Engineer: How does a nanobody grip a site where greasy side chains lie among charged ones, beside a strand whose backbone offers hydrogen bonds? The target is an AsnC family transcriptional regulator from the TACK group, possibly one domain of it.

Target: MVDVAIKAYVLFKVSSGAERELCRKISNLDEVLEASVIYGEYDLIAKVKVGDLPELETFLTEKMRTLPSVILTSTMIVAREYKGKSERNRMNTVNTKEKT

Starting nanobody: EVQLVESGGGVVQPGGSLRLSCAASGFTFSGYFMYWYRQAAGIERELIASIANPRITTYVDSVKGRFTISRDNSENTMYLQMNSLRAEDTGLYYCAKMGGPLTFRPGDEEDFKYWGQGTLVTVSS

Predicted structure:
């Protein structure tokens, strides 16, 4: 089996004032691992996980592109993911304390 | 004015190989997932492979290890390398583009998936 889950970032530009409510709605979708209100070129970002590319297309068309107050979405597929050093160290410290 | 033109089909013996091409025009090719479907006589089209970029591809189980999907965005062309062909691979092979681009504005034209006319692959027993 060579099937690997697909992760992607969906970036949003949204109508002014819609950021928090829309972000909460997005965070409640089953495919969404996390969602954030951000500052910069885009207003929101969501990290999503699906089983394959057809599922990603279905998610984008049925759940992302139907959201109210969205001006633009841009989807970027994760090619490779690395955990940050700080996160690895924090997880190790928690596990050691639990053994005590 | 989206066009997808498949080529490279033909007659081949079991165990043989073919390379299909899909020439695309009328849209920004690099902004779309692309797919290969096949259709045997009397059966609905089935998705067999999909590609977002050279590193992100998917396959149905029946073709894994035998077929390789690829794309060249500078040439607006997608490919399907088919090895170890079997009689059950016989069918009409279509390329398709995803509905809507990866960068999308609500209110833009349609989420329609566009299809080519197909290229016939016959694996003789």
């Amino acid at each position: 089996m060579v099937d690997v889950a697909i992760k992607a970032y969906v970036l949003f530009k949204v109508s002014s004032g819609a950021e928090r409510e829309l972000c909460r709605k997005i965070s409640n979708l089953d495919e969404v691992l996390e969602a954030s209100v951000i500052y910069g070129e885009y207003d929101l970002i969501a990290k999503v996980k699906v089983g394959d590319l057809p599922e990603l297309e279905t998610f984008l068309t049925e759940k992302m592109r139907t959201l109210p107050s969205v001006i633009l979405t841009s989807t970027m597929i994760v090619a490779r993911e690395y955990k940050g050093k700080s996160e690895r160290n924090r997880m190790n410290t928690v596990n050691t304390k639990e053994k005590t | 004015e989206v066009q997808l033109v498949e080529s490279g089909g033909g007659v081949v013996q079991p165990g043989g190989s073919l390379r299909l091409s899909c020439a695309a025009s009328g849209f920004t090719f690099s902004g779309y997932f692309m797919y290969w479907y096949r259709q045997a006589a009397g059966i609905e089209r089935e998705l067999i492979a999909s590609i977002a970029n050279p590193r992100i591809t998917t396959y149905v189980d029946s073709v894994k290890g035998r077929f390789t999907i690829s794309r060249d965005n500078s040439e607006n062309t997608m490919y399907l390398q088919m090895n170890s062909l079997r009689a059950e691979d016989t069918g009409l092979y279509y390329c398709a583009k995803m509905g809507g681009p990866l960068t999308f504005r609500p209110g833009d034209e349609e989420d329609f998936k566009y299809w080519g006319q197909g290229t016939l692959v016959t694996v003789s027993s």

Analyst: All structures and binding outcomes here come from a predictive model, not from measurement. Numbering is sequential along each chain, and residues are the nanobody's unless marked as the target's.

Engineer: Ser50 and Ala52 in CDR2 both touch target Leu53. What about isoleucine in place of Ser50 and tyrosine in place of Ala52?

Analyst: That mutant ranks far lower than its parent, the best design so far, and has no reliable pose. The larger side chains probably crowd target Leu53.

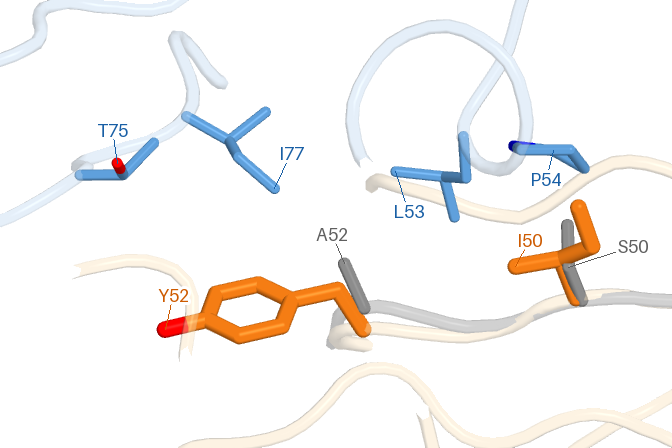
Ile50 and Tyr52 overlaid on the parent's pose near target Leu53 and Pro54, with old side chains gray, new ones orange and target residues blue. Each close-up shows one of several predicted models, with close polar atoms joined by dashes; the description keeps to bonds found in a majority of the models.

Engineer: Phe33 contacts target Leu53, Leu56 and Ile77, while Leu102 pairs backbones with target Thr75. Suppose we put tyrosine in place of Phe33 and threonine in place of Leu102?

Analyst: This is predicted to weaken binding greatly, leaving the placement uncertain. Both mutations add hydroxyls, which may be costly to bury.

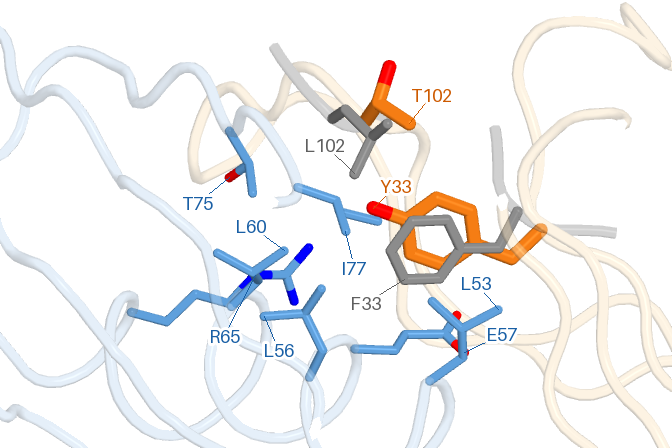
Tyr33 and Thr102 with target Leu53, Leu56, Thr75 and Ile77.

Engineer: Gly99's backbone hydrogen-bonds to target Glu57 and Arg65. Phe104 rests on that arginine and pairs backbones with target Thr73. How about proline in place of Gly99 and tyrosine in place of Phe104?

Analyst: The ranking is about level, so the parent stays. Tyr104 keeps the old contacts, while Pro99 trades the bond to target Glu57 for packing. Both seem tolerated.

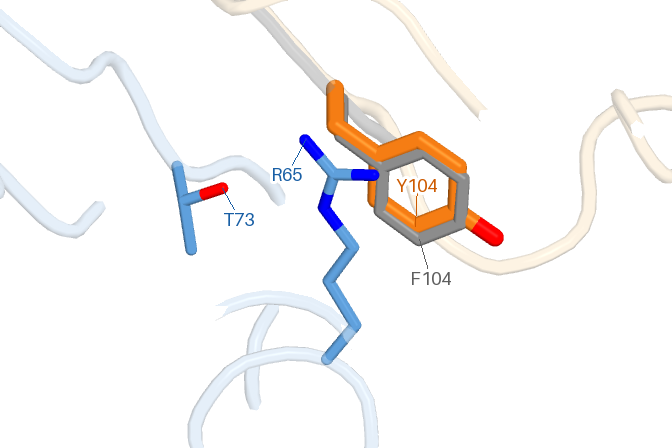
Tyrosine in place of Phe104, with target Arg65 and Thr73.

Engineer: And that same tyrosine with glycine in place of Leu102, whose side chain lies against target Thr75?

Analyst: The pair is computed to be unfavorable, with no dependable pose. Since Tyr104 seems tolerated, glycine is the likelier cause, removing packing and loosening the loop.

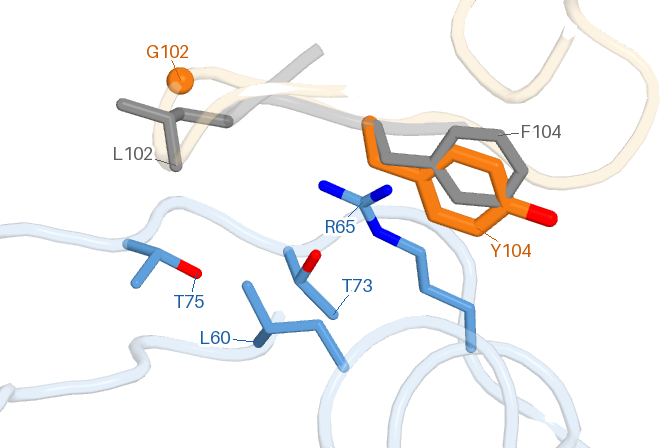
Gly102 and Tyr104 with target Arg65, Thr73 and Thr75.

Engineer: Gly100 only grazes target Arg65, and Arg105 leans on target Leu72. What of tyrosine in place of Gly100 and serine in place of Arg105?

Analyst: It is inferior by the score. Tyr100 reaches target Leu60, Thr61 and Arg65, and Ser105 bonds to the backbone of target Ile71. Those gains may not repay the lost packing on target Leu72 and Pro101's lost bond to target Arg65.

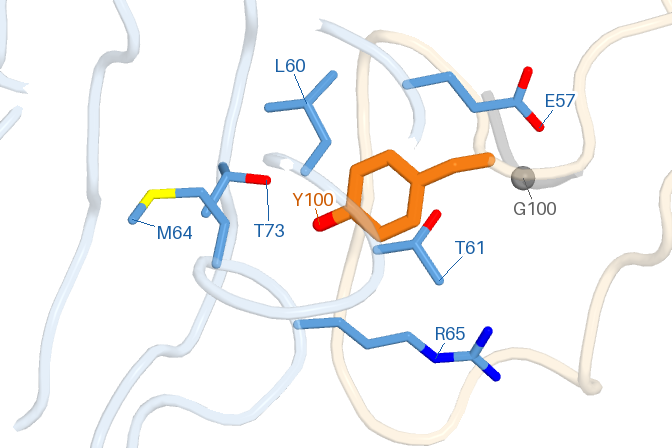
Tyrosine in place of Gly100, with target Leu60, Thr61 and Arg65.

Engineer: Take leucine in place of Phe33, on the patch around target Leu53, and proline in place of Asp111, which brushes target Arg65.

Analyst: This mutant ranks higher and becomes the parent. Leu33 touches only target Leu53, and Pro111 has no lasting target contact, so contacts don't explain the gain. Proline might stiffen CDR3.

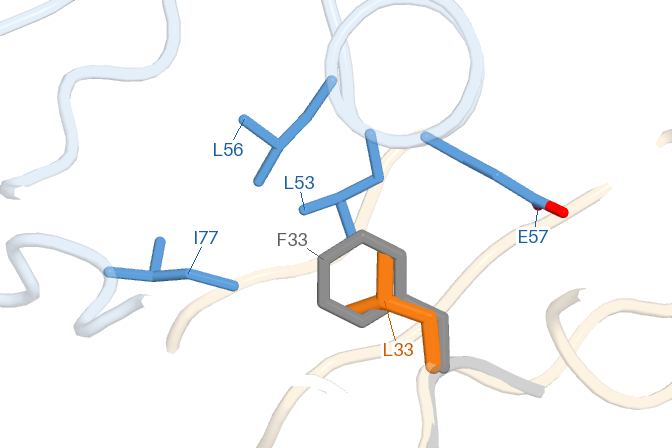
Leucine in place of Phe33, with target Leu53, Leu56 and Ile77.

Engineer: Ala52 meets target Leu53, and Arg55 sits near the similarly positive target Arg80. What follows from leucine in place of Ala52 and alanine in place of Arg55?

Analyst: Binding is predicted to weaken. Leu52 contacts target Ile77 instead, and Ala55 makes no stable contact. Removing repulsion should help, so bulk at position 52 is my suspect.

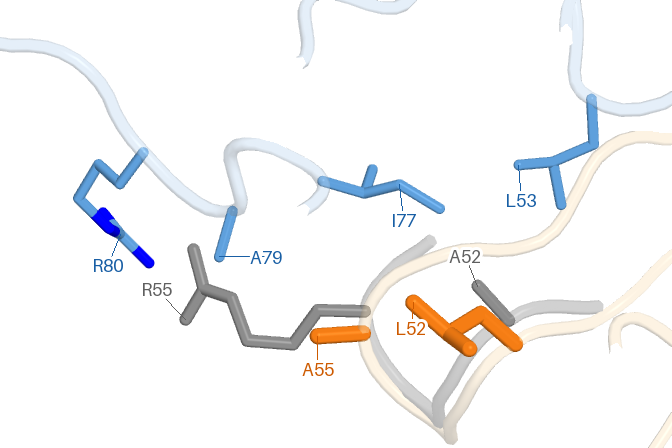
Leu52 and Ala55 with target Leu53, Ile77 and Arg80.

Engineer: Next is serine in place of Thr58, which touches target Asp52, and arginine in place of Gly99, with its backbone bonds to target Glu57 and Arg65.

Analyst: Together they are computed to be favorable, and both carry forward. Ser58 merely skims target Asp52 and Leu53, while Arg99 keeps the backbone bonds. Its positive charge may complement target Glu57, though no salt bridge appears.

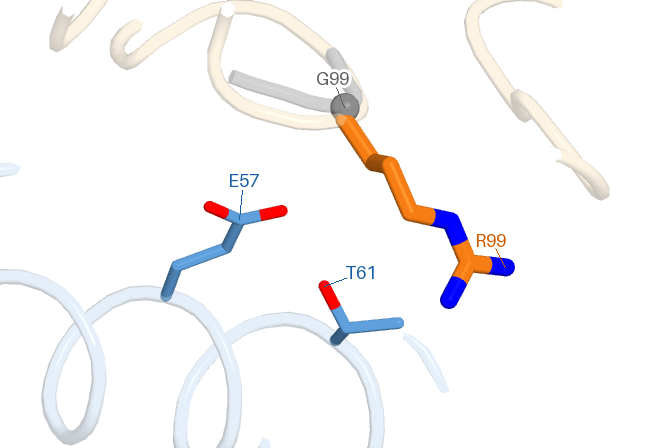
Arginine in place of Gly99, with target Glu57 and Thr61.

Engineer: Ser50 now lies against target Leu53 and Pro54, and Thr57 hardly reaches that leucine. What about leucine in place of Ser50 and isoleucine in place of Thr57?

Analyst: The mutant is far inferior by the score and lacks a trustworthy pose. Position 50 may have too little room for leucine.

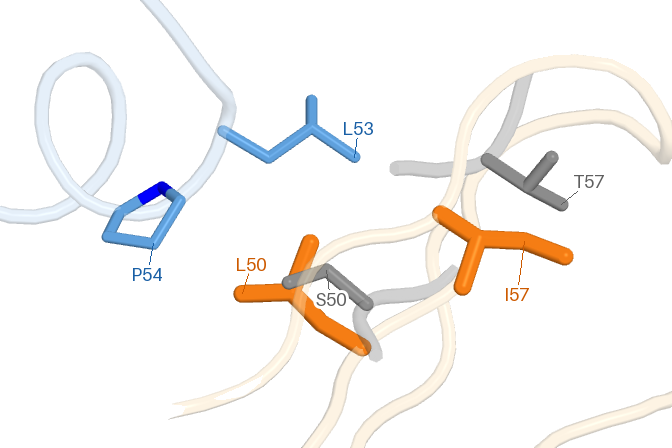
Leu50 and Ile57 with target Leu53 and Pro54.

Engineer: Met98 contacts target Glu57, while Thr103 touches target Leu72 and hydrogen-bonds to target Ser74. How does proline in place of each fare?

Analyst: It ranks far lower, with no convincing placement. Proline restricts the backbone and lacks an amide hydrogen, so it could distort the stretch of CDR3 that pairs with the target strand.

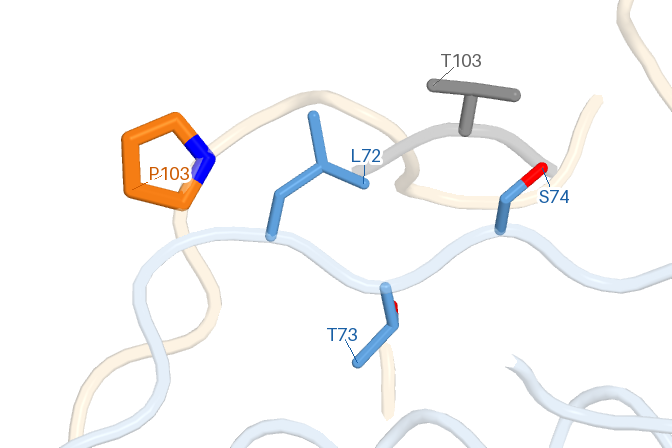
Proline in place of Thr103, overlaid on the parent's pose by target Leu72, Thr73 and Ser74.

Engineer: Leu33 and Ser50 both touch target Leu53. Suppose phenylalanine returns in place of Leu33, with leucine in place of Ser50?

Analyst: That is computed to be highly unfavorable, and the pose is unresolved. Every mutant enlarging Ser50 has dropped sharply, suggesting a tight fit, though none changes it alone.

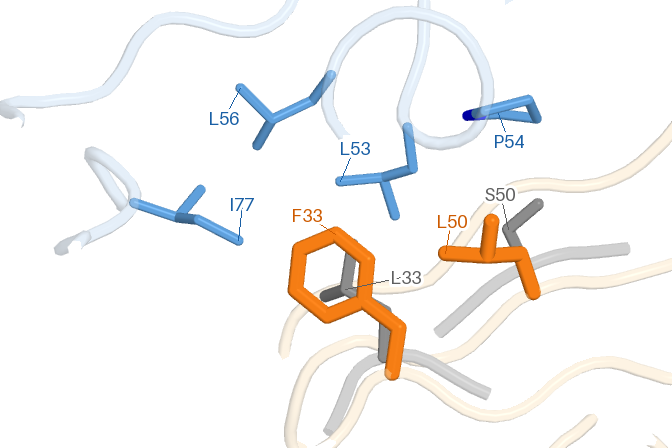
Phe33 and Leu50 with target Leu53, Pro54, Leu56 and Ile77.

Engineer: Ile56 covers target Leu53, Ile77 and Ala79, and Phe104 lies on target Arg65. What of tryptophan in place of Ile56 and leucine in place of Phe104?

Analyst: Predicted binding is much weaker, and the pose shifts. Trp56 leaves target Leu53, reaching target Ile6 and the backbone of target Val78. Leu104 keeps its strand pairing, but target Arg65 loses that packing and its bonds to Arg99 and Pro101. Its new salt bridge with Glu109 apparently cannot compensate.

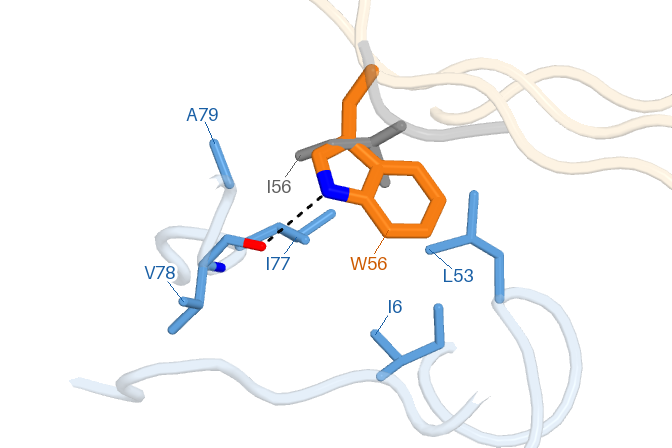
Tryptophan in place of Ile56, with target Ile6, Ile77, Val78 and Ala79.

Engineer: Consider leucine in place of both Gly100, which grazes target Arg65, and Glu109, which has no persistent target contact.

Analyst: This is predicted to strengthen binding and gives the new parent. Leu100 meets target Leu60, Leu109 meets target Thr61, and both press on target Arg65, which loses its bonds to Arg99 and Pro101. Ser58 gains a bond to target Leu53's backbone, and Leu102 adds a bond to target Thr75 and packing against target Ile77. Burying nonpolar surface, including the arginine's stem, probably outweighs the losses.

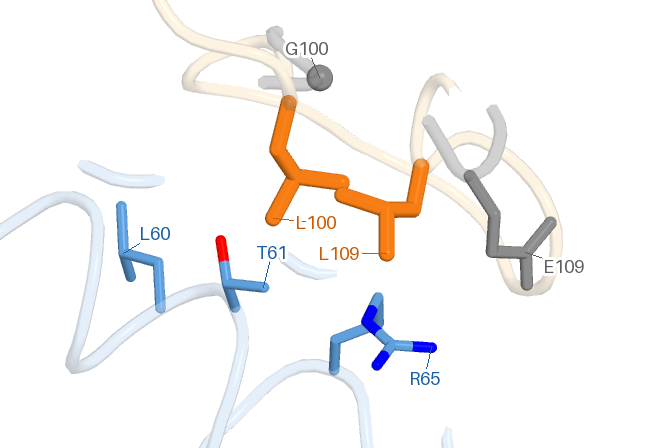
Leu100 and Leu109 with target Leu60, Thr61 and Arg65.

Engineer: Gly31 has no regular target partner, and Met98 rests on target Glu57. How about asparagine in place of Gly31 and serine in place of Met98?

Analyst: The mutant ranks lower. Ser98 still touches target Glu57, but Leu33 loses target Leu53. The shorter side chain may alter nearby packing, though Asn31 could also be responsible.

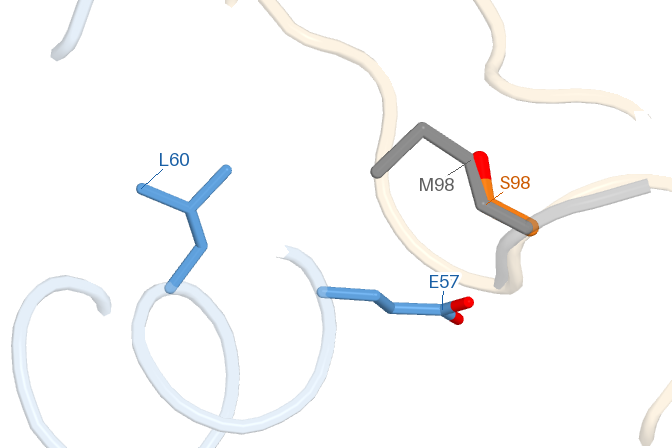
Serine in place of Met98, with target Glu57 and Leu60.

Engineer: And valine in place of that Met98, with histidine in place of Thr103, which contacts target Leu72 and bonds to target Ser74?

Analyst: By the score, it is far inferior. Val98 retains target Glu57, but Arg99 loses its bond there, Leu33 leaves target Leu53, and His103 only skims target Thr73 and Ser74. Histidine probably fits the strand less well than threonine.

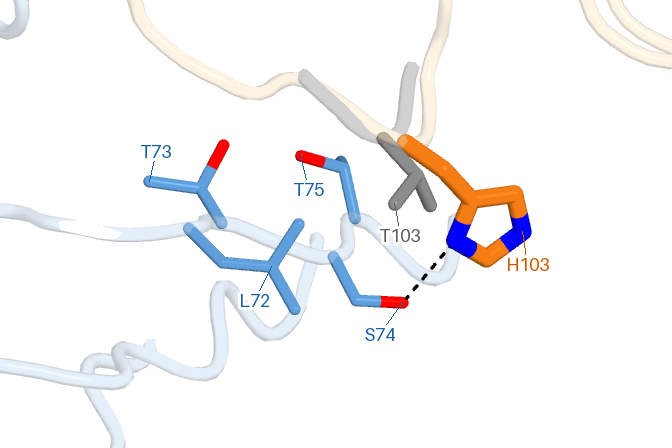
Histidine in place of Thr103, with target Leu72, Thr73 and Ser74.

Engineer: Besides pairing with the strand, Leu102 touches target Thr75 and Ile77, and Phe104 touches target Met64, Arg65 and Thr73. What about tyrosine in place of Leu102 and threonine in place of Phe104?

Analyst: A large weakening of binding is predicted, with no reliable pose. Tyrosine may be too bulky at 102, and threonine too small to replace the ring.

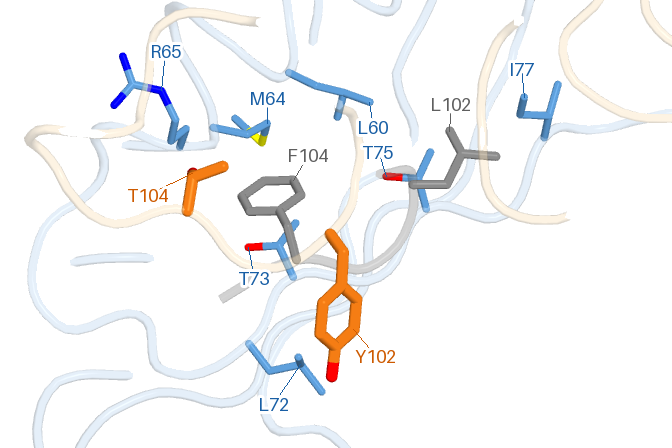
Tyr102 and Thr104 overlaid on the parent's pose, with target Met64, Arg65, Thr73 and Thr75.

Engineer: What happens with glycine in place of Arg55, near target Arg80, and serine in place of Met98, against target Glu57?

Analyst: The ranking is essentially unchanged, so the parent stays. The repulsion disappears and Ser98 keeps its contact, but Leu33 and Ile56 lose target Leu53. These effects may cancel, or both mutations may be nearly neutral.

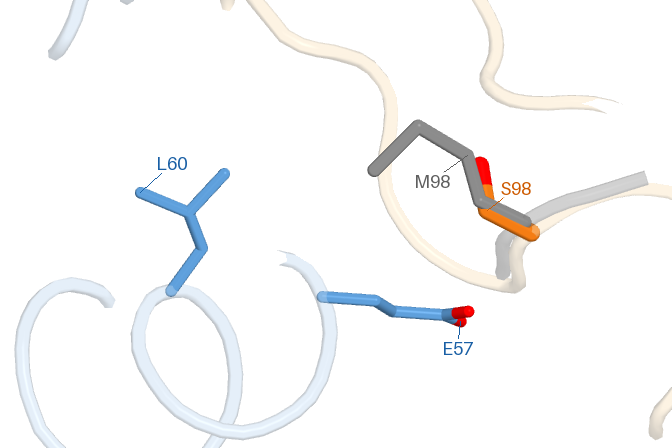
Serine in place of Met98, beside target Glu57 and Leu60.

Engineer: Which design is best overall?

Analyst: The one carrying Leu33, Ser58, Arg99, Leu100, Leu109 and Pro111. It ranks far higher than the start, with a confidently predicted interface.

Final nanobody: EVQLVESGGGVVQPGGSLRLSCAASGFTFSGYLMYWYRQAAGIERELIASIANPRITSYVDSVKGRFTISRDNSENTMYLQMNSLRAEDTGLYYCAKMRLPLTFRPGDLEPFKYWGQGTLVTVSS

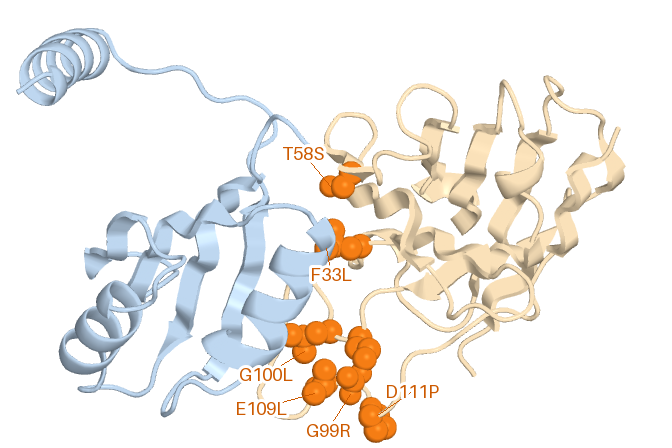
The final complex, with the target pale blue, the nanobody pale orange and side chains that differ from the start as orange spheres.

Engineer: So what does this target want from a binder?

Analyst: The predictions favor a CDR3 that pairs backbones with target Thr73 and Thr75, using leucine at 102, threonine at 103 and an aromatic ring at 104. Around target Leu53, they favor small residues at 50 and 52 and aliphatic ones at 33 and 56. Tyr35 and the backbone at 99 hydrogen-bond to target Glu57, while leucines at 100 and 109 cover the surface around target Arg65. The gains come in pairs, so no single mutation earns the credit. The predictions argue against bulk at 50 or 52, tryptophan at 56, proline or histidine at 103, replacing Leu102, and removing the ring at 104.